The target is the small ribosomal subunit protein uS17 from Nitrosopumilus maritimus. Its binding site lies mostly on strands, with some loops alongside.

Target sequence: MTRNIGLKVKEPKRECEDKNCPFHGELAIRGKLFDGKVTGSKAKQTITLQKDAPVYFNKFKRYARGKSSIHAHVPGCIDVESGDNVLTAECRPISKSVSYVVVEVRS

The binder is a nanobody, starting as: EVQLVESGGGLVQPGGSLTLSCAASGFPFSDYNMAWYRQAPGKKRELVAYILDKGMTAYMKSVKGRFTISRDNAKNSVYLQMNSLRAEDTAVYYCAAWLFGDDDDYWGQGTLVTVSS

Here is the predicted structure of the unmutated complex.
């Protein structure tokens, strides 16, 4: 059964056995949301999101234009390809570098 | 210095409306994601609505259709229009800001909304 994750999103149409799925597993989402474009292939079920954003340079105490990226888990019930725009939600670390999970694919 | 200053809270009867405002300074506002959170007495803080740097929004299911978040990048401000208010909407409302890929976030001091007969 698909869990209520609290956010108003378009829920996936199929079920999955992924324990790290916020809809069908035990993963709770929390906190911050990020959107971004999928730019990288991944280890199993892990994608990279990238976005043009300010980057802070501590040495100069100022912002400059740059690219920032995060890694996110893709639940088994959601299909994602490079170039897709996705919405991700913060969760407990799934791995050292993965603390976000895809909750919706946007076009 | 970063500042987020909320205003617009107050006492309102059930079914009424309020508009909350959050004025921001000290960071490149148009690149930041913004959100409203709320905390009722004895409850944990919860997300109410967010608006991302490019304008995409989302809401808690319980407020969808009643609340509208918006931003004005020229005024460095974010707003929450609250309609059809209910007693369970009573809480301190907080403005928050965060940047894609950055662990730090900024918070305001909060503004109290009381919905009571």
């Amino acid at each position: 059964m698909t869990r209520n994750i609290g956010l108003k999103v378009k829920e996936p149409k199929r079920e999955c056995e992924d324990k790290n799925c916020p809809f069908h597993g035990e993963l709770a989402i929390r906190g911050k949301l990020f959107d971004g474009k999928v730019t990288g292939s991944k280890a199993k079920q892990t994608i990279t999101l990238q976005k043009d954003a300010p980057v802070y340079f501590n040495k100069f105490k100022r912002y400059a234009r740059g690219k920032s990226s995060i890694h996110a888990h893709v639940p088994g019930c959601i299909d994602v390809e490079s170039g897709d725009n996705v919405l991700t939600a913060e969760c407990r670390p799934i791995s050292k570098s993965v603390s976000y999970v895809v909750v919706e694919v946007r076009s | 210095e970063v500042q987020l200053v909320e205003s617009g809270g107050g006492l309102v009867q059930p079914g009424g409306s309020l508009t909350l405002s959050c004025a921001a300074s000290g960071f490149p506002f148009s690149d930041y994601n913004m959100a409203w959170y709320r905390q009722a007495p004895g409850k944990k803080r919860e997300l109410v609505a967010y608006i991302l740097d490019k304008g995409m929004t989302a809401y808690m299911k319980s407020v969808k259709g009643r609340f509208t978040i918006s931003r004005d990048n020229a005024k460095n401000s974010v707003y929450l229009q609250m309609n059809s208010l209910r007693a369970e909407d009573t809480a301190v409302y907080y403005c928050a800001a965060w940047l894609f890929g950055d662990d730090d976030d900024y918070w305001g001091q909060g503004t109290l909304v009381t919905v009571s007969s």

Numbering runs sequentially along each chain, not by an antibody scheme. All structures and outcomes are computed estimates awaiting experimental confirmation. Each step makes replacements in the binder and is compared with the parent, the best design so far.

## Step 1

Is the interaction likely to be reinforced by Asn33→Ser/Met56→Phe?

Result: No, it is predicted to stay much the same, so the parent remains. In CDR1, Ser33 loses a faint contact with target Leu33 and Phe34. In CDR2, Met56 rests against target Asp35 and Arg106, whereas Phe56 only grazes the arginine.

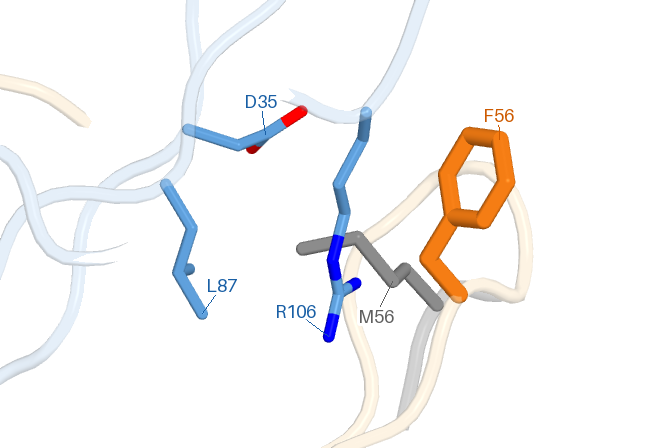
Met56→Phe, old side chain gray and new orange, with target Asp35, Leu87 and Arg106 in blue. Each close-up shows one of several predicted models, with close polar atoms joined by dashes; some don't hold up in repeat predictions, and the text doesn't count them.

## Step 2

Is Leu52→Val favourable or unfavourable for binding?

Result: Favourable, by prediction, and it carries forward. Both CDR2 side chains touch target Asp35, but with valine, binder Tyr50 hydrogen-bonds to that aspartate and binder Asp53 no longer holds a like charge near it. A smaller residue may let the loop settle better, despite a lost salt bridge to target Arg65.

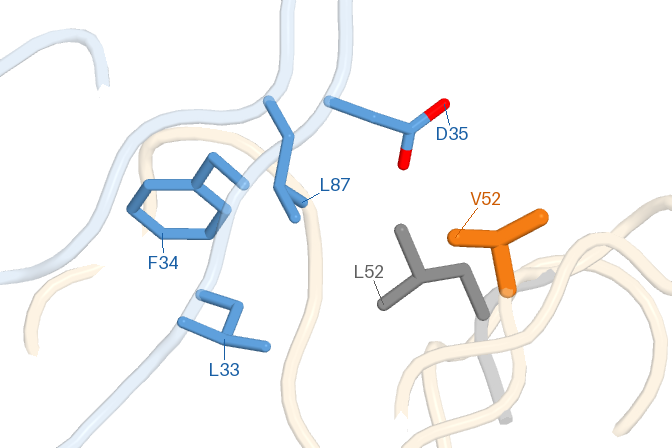
Leu52→Val with target Leu33, Phe34, Asp35 and Leu87.

## Step 3

Does Met56→Phe alone make a better binder than the parent?

Result: No, they are predicted to be on par, and methionine stays. The ring extends contact from target Arg106 to Asp35 and Leu87, without evident benefit.

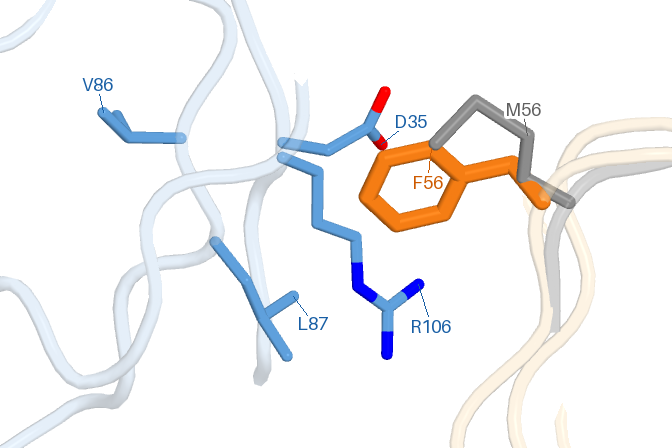
Met56→Phe with target Asp35, Val86, Leu87 and Arg106.

## Step 4

Any binding penalty from Met56→Phe/Asp102→Tyr?

Result: None; a bonus is predicted, and both carry forward. Binder Phe56 sits as in step 3. In CDR3, Tyr102 keeps the backbone hydrogen bond to target Lys32 and adds one to the backbone of target Tyr56. Since Phe56 alone looks neutral, the tyrosine probably makes the difference, at least in this pairing.

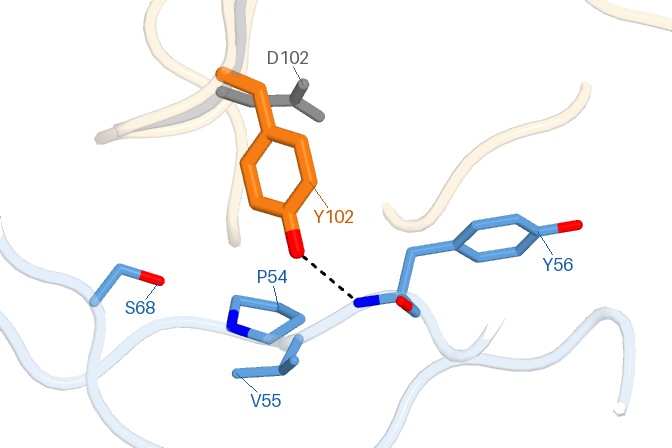
Asp102→Tyr with target Pro54, Val55, Tyr56 and Ser68.

## Step 5

In your opinion, does Phe56→Ser/Gly101→Phe bind more poorly or more strongly than the parent?

Result: Far more poorly, by prediction, with no reliable placement. Serine removes the ring lying against target Asp35, Leu87 and Arg106, while CDR3 gains bulk where glycine skims target Phe34 and Ile70. Either could be responsible.

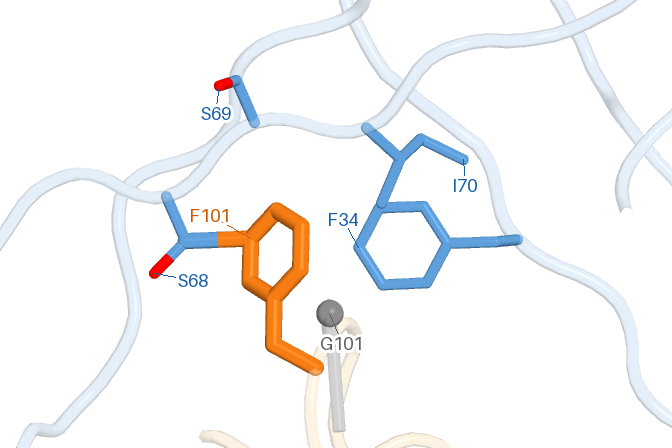
Gly101→Phe with target Phe34, Ser68, Ser69 and Ile70.

## Step 6

Tighter or looser binding after Leu99→Glu?

Result: Much looser, as modelled. This CDR3 leucine leans on target Pro54 and Tyr63; glutamate leaves both and merely brushes target Phe34. A charge seems ill suited to that largely nonpolar patch.

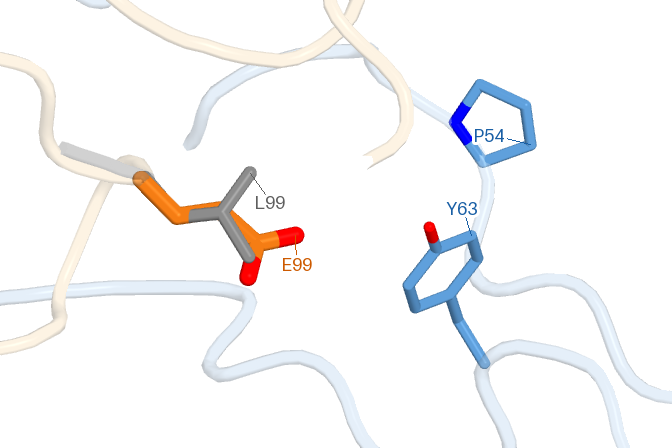
Leu99→Glu with target Pro54 and Tyr63.

## Step 7

Is Tyr50→Arg/Trp98→Leu likely to reinforce the interaction?

Result: No, it is predicted to undermine it severely, leaving the binding geometry uncertain. In the parent, CDR2 Tyr50 covers target Leu33 and hydrogen-bonds to Asp35, while CDR3 Trp98 meets target Lys32, Phe34 and the Leu33 backbone. Both aromatics go together, so we cannot apportion the loss.

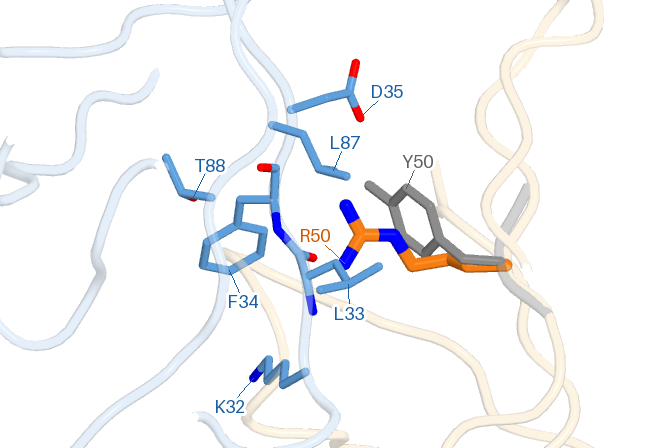
Tyr50→Arg, overlaid on the parent's pose, with target Leu33, Phe34 and Asp35.

## Step 8

Would you call Phe100→Leu favourable or unfavourable?

Result: Strongly unfavourable, by prediction. This CDR3 ring nestles among target Phe34, Leu49 to Lys51, and Ser68 to Ile70. Leucine no longer reaches the Leu49 to Lys51 stretch, and CDR3 loses hydrogen bonds to target Lys32. Hydrophobicity apparently needs the right size and shape too.

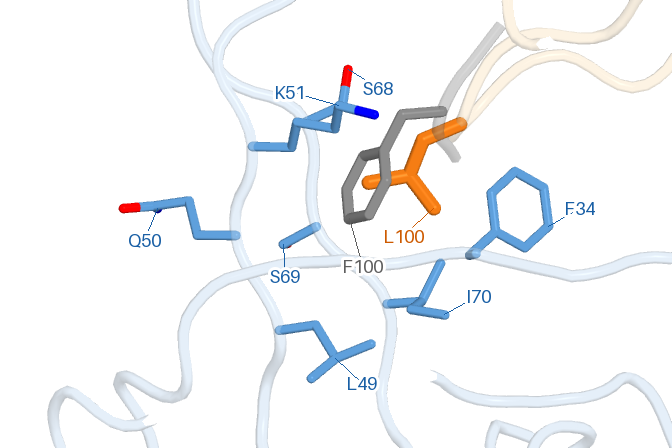
Phe100→Leu with target Phe34, Leu49, Lys51 and Ile70.

## Step 9

Is the Val52→Thr/Phe100→Tyr version a better binder than the parent?

Result: No, it is predicted to be far poorer, and cannot be placed reliably. One hydroxyl arrives near target Asp35, another at the pocket by target Phe34 and Ile70. Burying a hydroxyl can be costly, but neither replacement is tested alone.

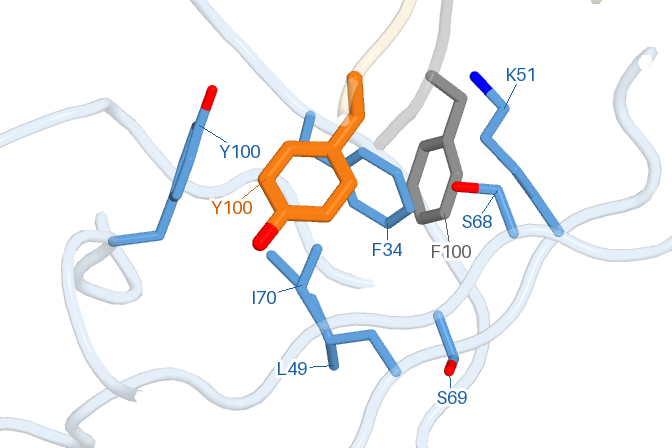
Phe100→Tyr with target Phe34, Leu49 and Ile70.

## Step 10

Does Tyr50→Val/Asp105→His carry any binding penalty?

Result: Yes, a large predicted one, with no dependable complex. Valine lacks the hydroxyl that bonds to target Asp35, and histidine removes the CDR3 negative charge paired with target Lys32. Either loss may matter.

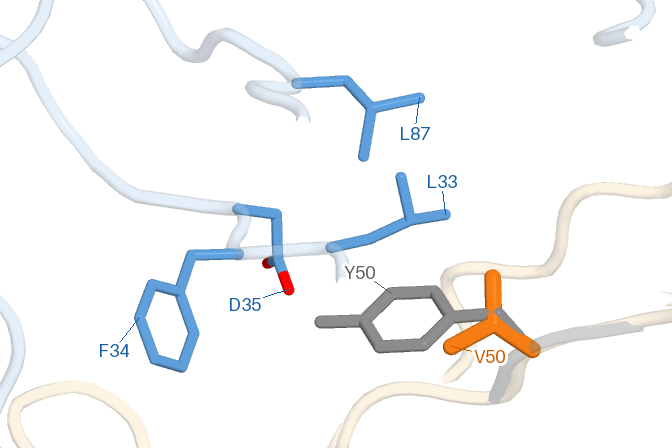
Tyr50→Val, overlaid on the parent's pose, with target Leu33, Asp35 and Leu87.

## Step 11

A colleague asks how Val52→Ile binds compared with the parent: what do you say?

Result: Far more poorly, by prediction. Valine hardly reaches target Asp35 and Lys51, whereas isoleucine presses against the aspartate. Crowding is plausible, though the contacts do not explain so large a drop.

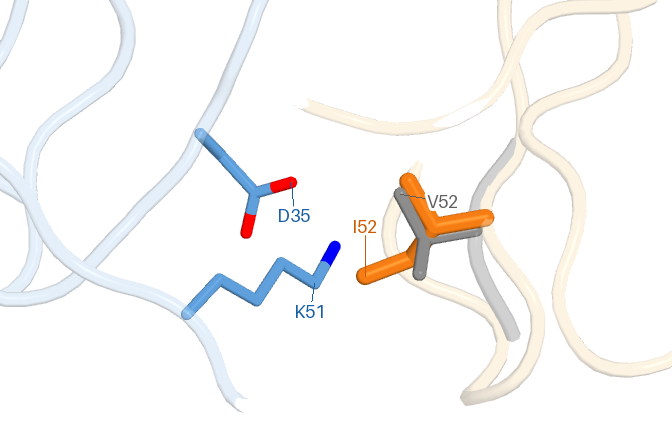
Val52→Ile with target Asp35 and Lys51.

## Step 12

Does Trp98→Phe tighten or loosen binding?

Result: It is expected to loosen it greatly, and no trustworthy pose emerges. Tryptophan lies against target Lys32 and Phe34 and hydrogen-bonds to the Leu33 backbone. Phenylalanine is smaller and has no ring NH, so aromaticity alone seems insufficient.

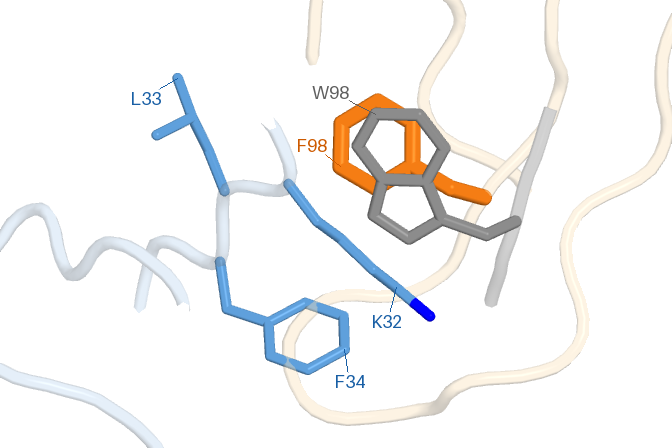
Trp98→Phe, overlaid on the parent's pose, with target Lys32, Leu33 and Phe34.

## Step 13

Should we expect Tyr59→Asp to reinforce the interaction?

Result: No, the prediction is a weaker one. This CDR2 position keeps its backbone hydrogen bond with target Lys8, and binder Met60 even gains contact with target Gly6 and Leu7. The contacts leave the decline unexplained.

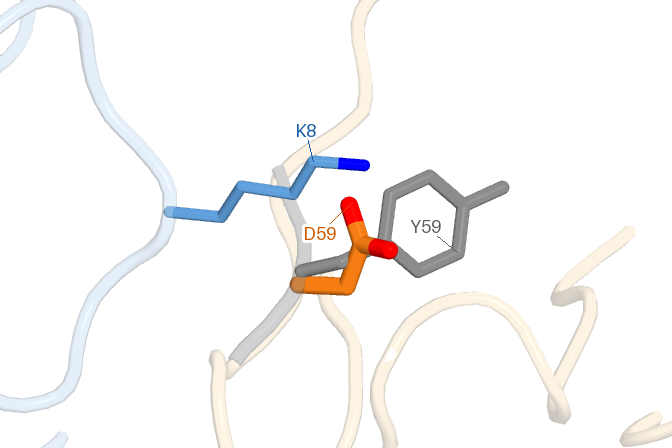
Tyr59→Asp with target Lys8.

## Step 14

Favourable or unfavourable: Phe100→Glu?

Result: Very unfavourable, as computed, with the binder's placement unresolved. The ring between target Phe34, Leu49 and Ile70 gives way to a carboxylate, probably costly to bury among such oily neighbours.

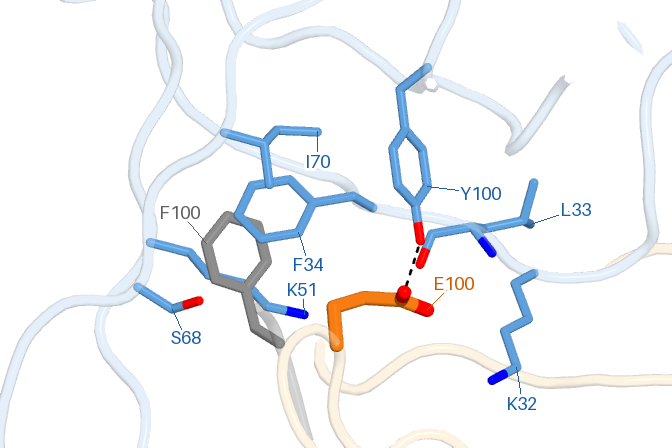
Phe100→Glu with target Phe34, Lys51 and Ile70.

## Step 15

Does Thr57→Asp give a better binder than the parent?

Result: No, a far poorer one is predicted, without a settled pose. This CDR2 threonine hydrogen-bonds to target Arg106 through its backbone, which aspartate could also offer, so the contact gives no clear reason.

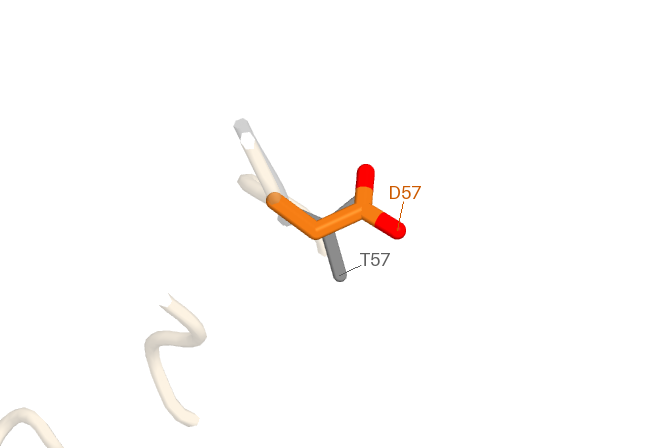
Thr57→Asp, with no target residue near enough to draw.

## Step 16

Is there a binding penalty for Asn33→Phe/Thr57→Tyr?

Result: Yes, a heavy one is predicted, and the arrangement is uncertain. Binder Asn33 only skirts target Leu33, Phe34 and Lys51, and binder Thr57 engages through its backbone. Either new ring might lack room.

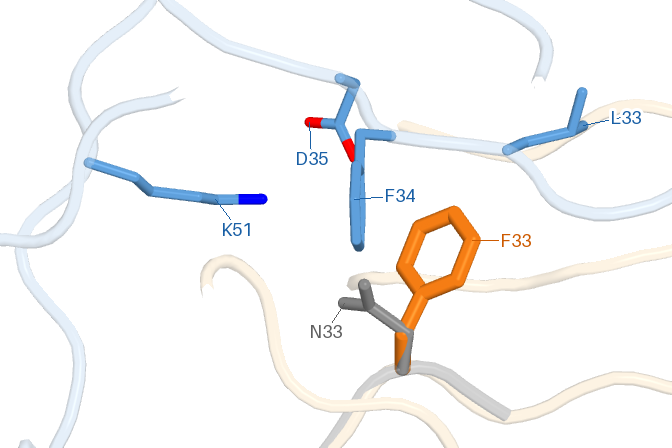
Asn33→Phe, overlaid on the parent's pose, with target Leu33, Phe34 and Lys51.

## Step 17

Colleagues disagree on whether Tyr59→Trp/Phe100→His binds more poorly or more strongly: what is your view?

Result: Much more poorly, as modelled, with no convincing placement. Tryptophan adds bulk near target Lys8, and histidine brings polarity to the pocket by target Phe34. Steps 8 and 14 cast suspicion on histidine, but position 59 is sensitive too.

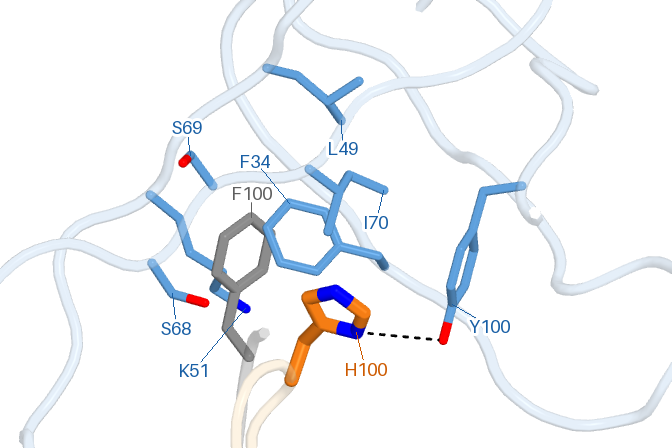
Phe100→His with target Phe34, Leu49 and Ile70.

## Step 18

Tighter or looser after Val52→Ser?

Result: Tighter, by prediction, and serine carries forward. Like valine, it scarcely meets target Asp35, but binder Asp53 regains a salt bridge with target Lys51, and binder Trp98 again rests on target Leu33. The small residue probably helps by accommodating its neighbours.

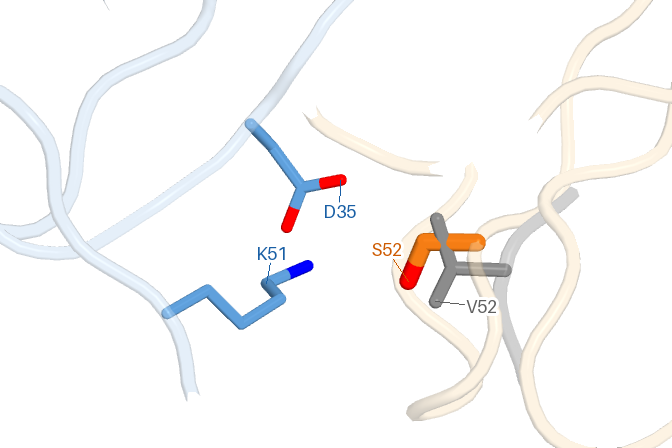
Val52→Ser with target Asp35 and Lys51.

## Step 19

Is the interaction likely to be reinforced by Pro28→Thr/Tyr50→Leu?

Result: No, it is predicted to be badly undermined, with no reliable geometry. CDR1 loses the proline resting on target Tyr63, and leucine cannot reproduce tyrosine's hydrogen bond to target Asp35. Their effects cannot be separated.

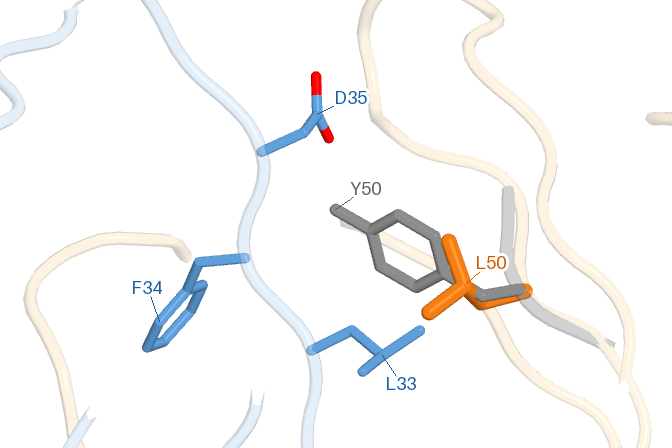
Tyr50→Leu, overlaid on the parent's pose, with target Leu33, Phe34 and Asp35.

## What does this target want?

The best design carries Leu52→Ser/Met56→Phe/Asp102→Tyr and is predicted to bind far better than the start, with a confidently modelled interface.

Final sequence: EVQLVESGGGLVQPGGSLTLSCAASGFPFSDYNMAWYRQAPGKKRELVAYISDKGFTAYMKSVKGRFTISRDNAKNSVYLQMNSLRAEDTAVYYCAAWLFGYDDDYWGQGTLVTVSS

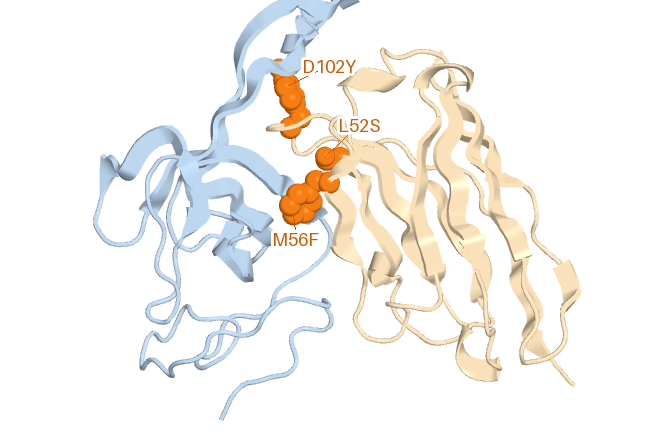
The final complex, target pale blue and binder pale orange, with side chains changed from the start as orange spheres.

In the binder's CDR3, the predictions favour a hydrophobic core: Trp98 bonding to the target's Leu33 backbone, Leu99 against target Pro54, and Phe100 filling the pocket by target Phe34, Leu49 and Ile70. Beside these, binder Tyr102 reaches the backbone of target Tyr56.

In CDR2, they favour a small residue at 52, serine above all, with Thr57 and Tyr59 retained; Phe56 alone looks neutral. Binder Tyr50, spanning target Leu33 and Asp35, seems worth keeping, although it is only ever replaced alongside another residue.

They disfavour negative charge at binder positions 57, 59, 99 and 100, smaller side chains at 98 and 100, and leucine or isoleucine at 52.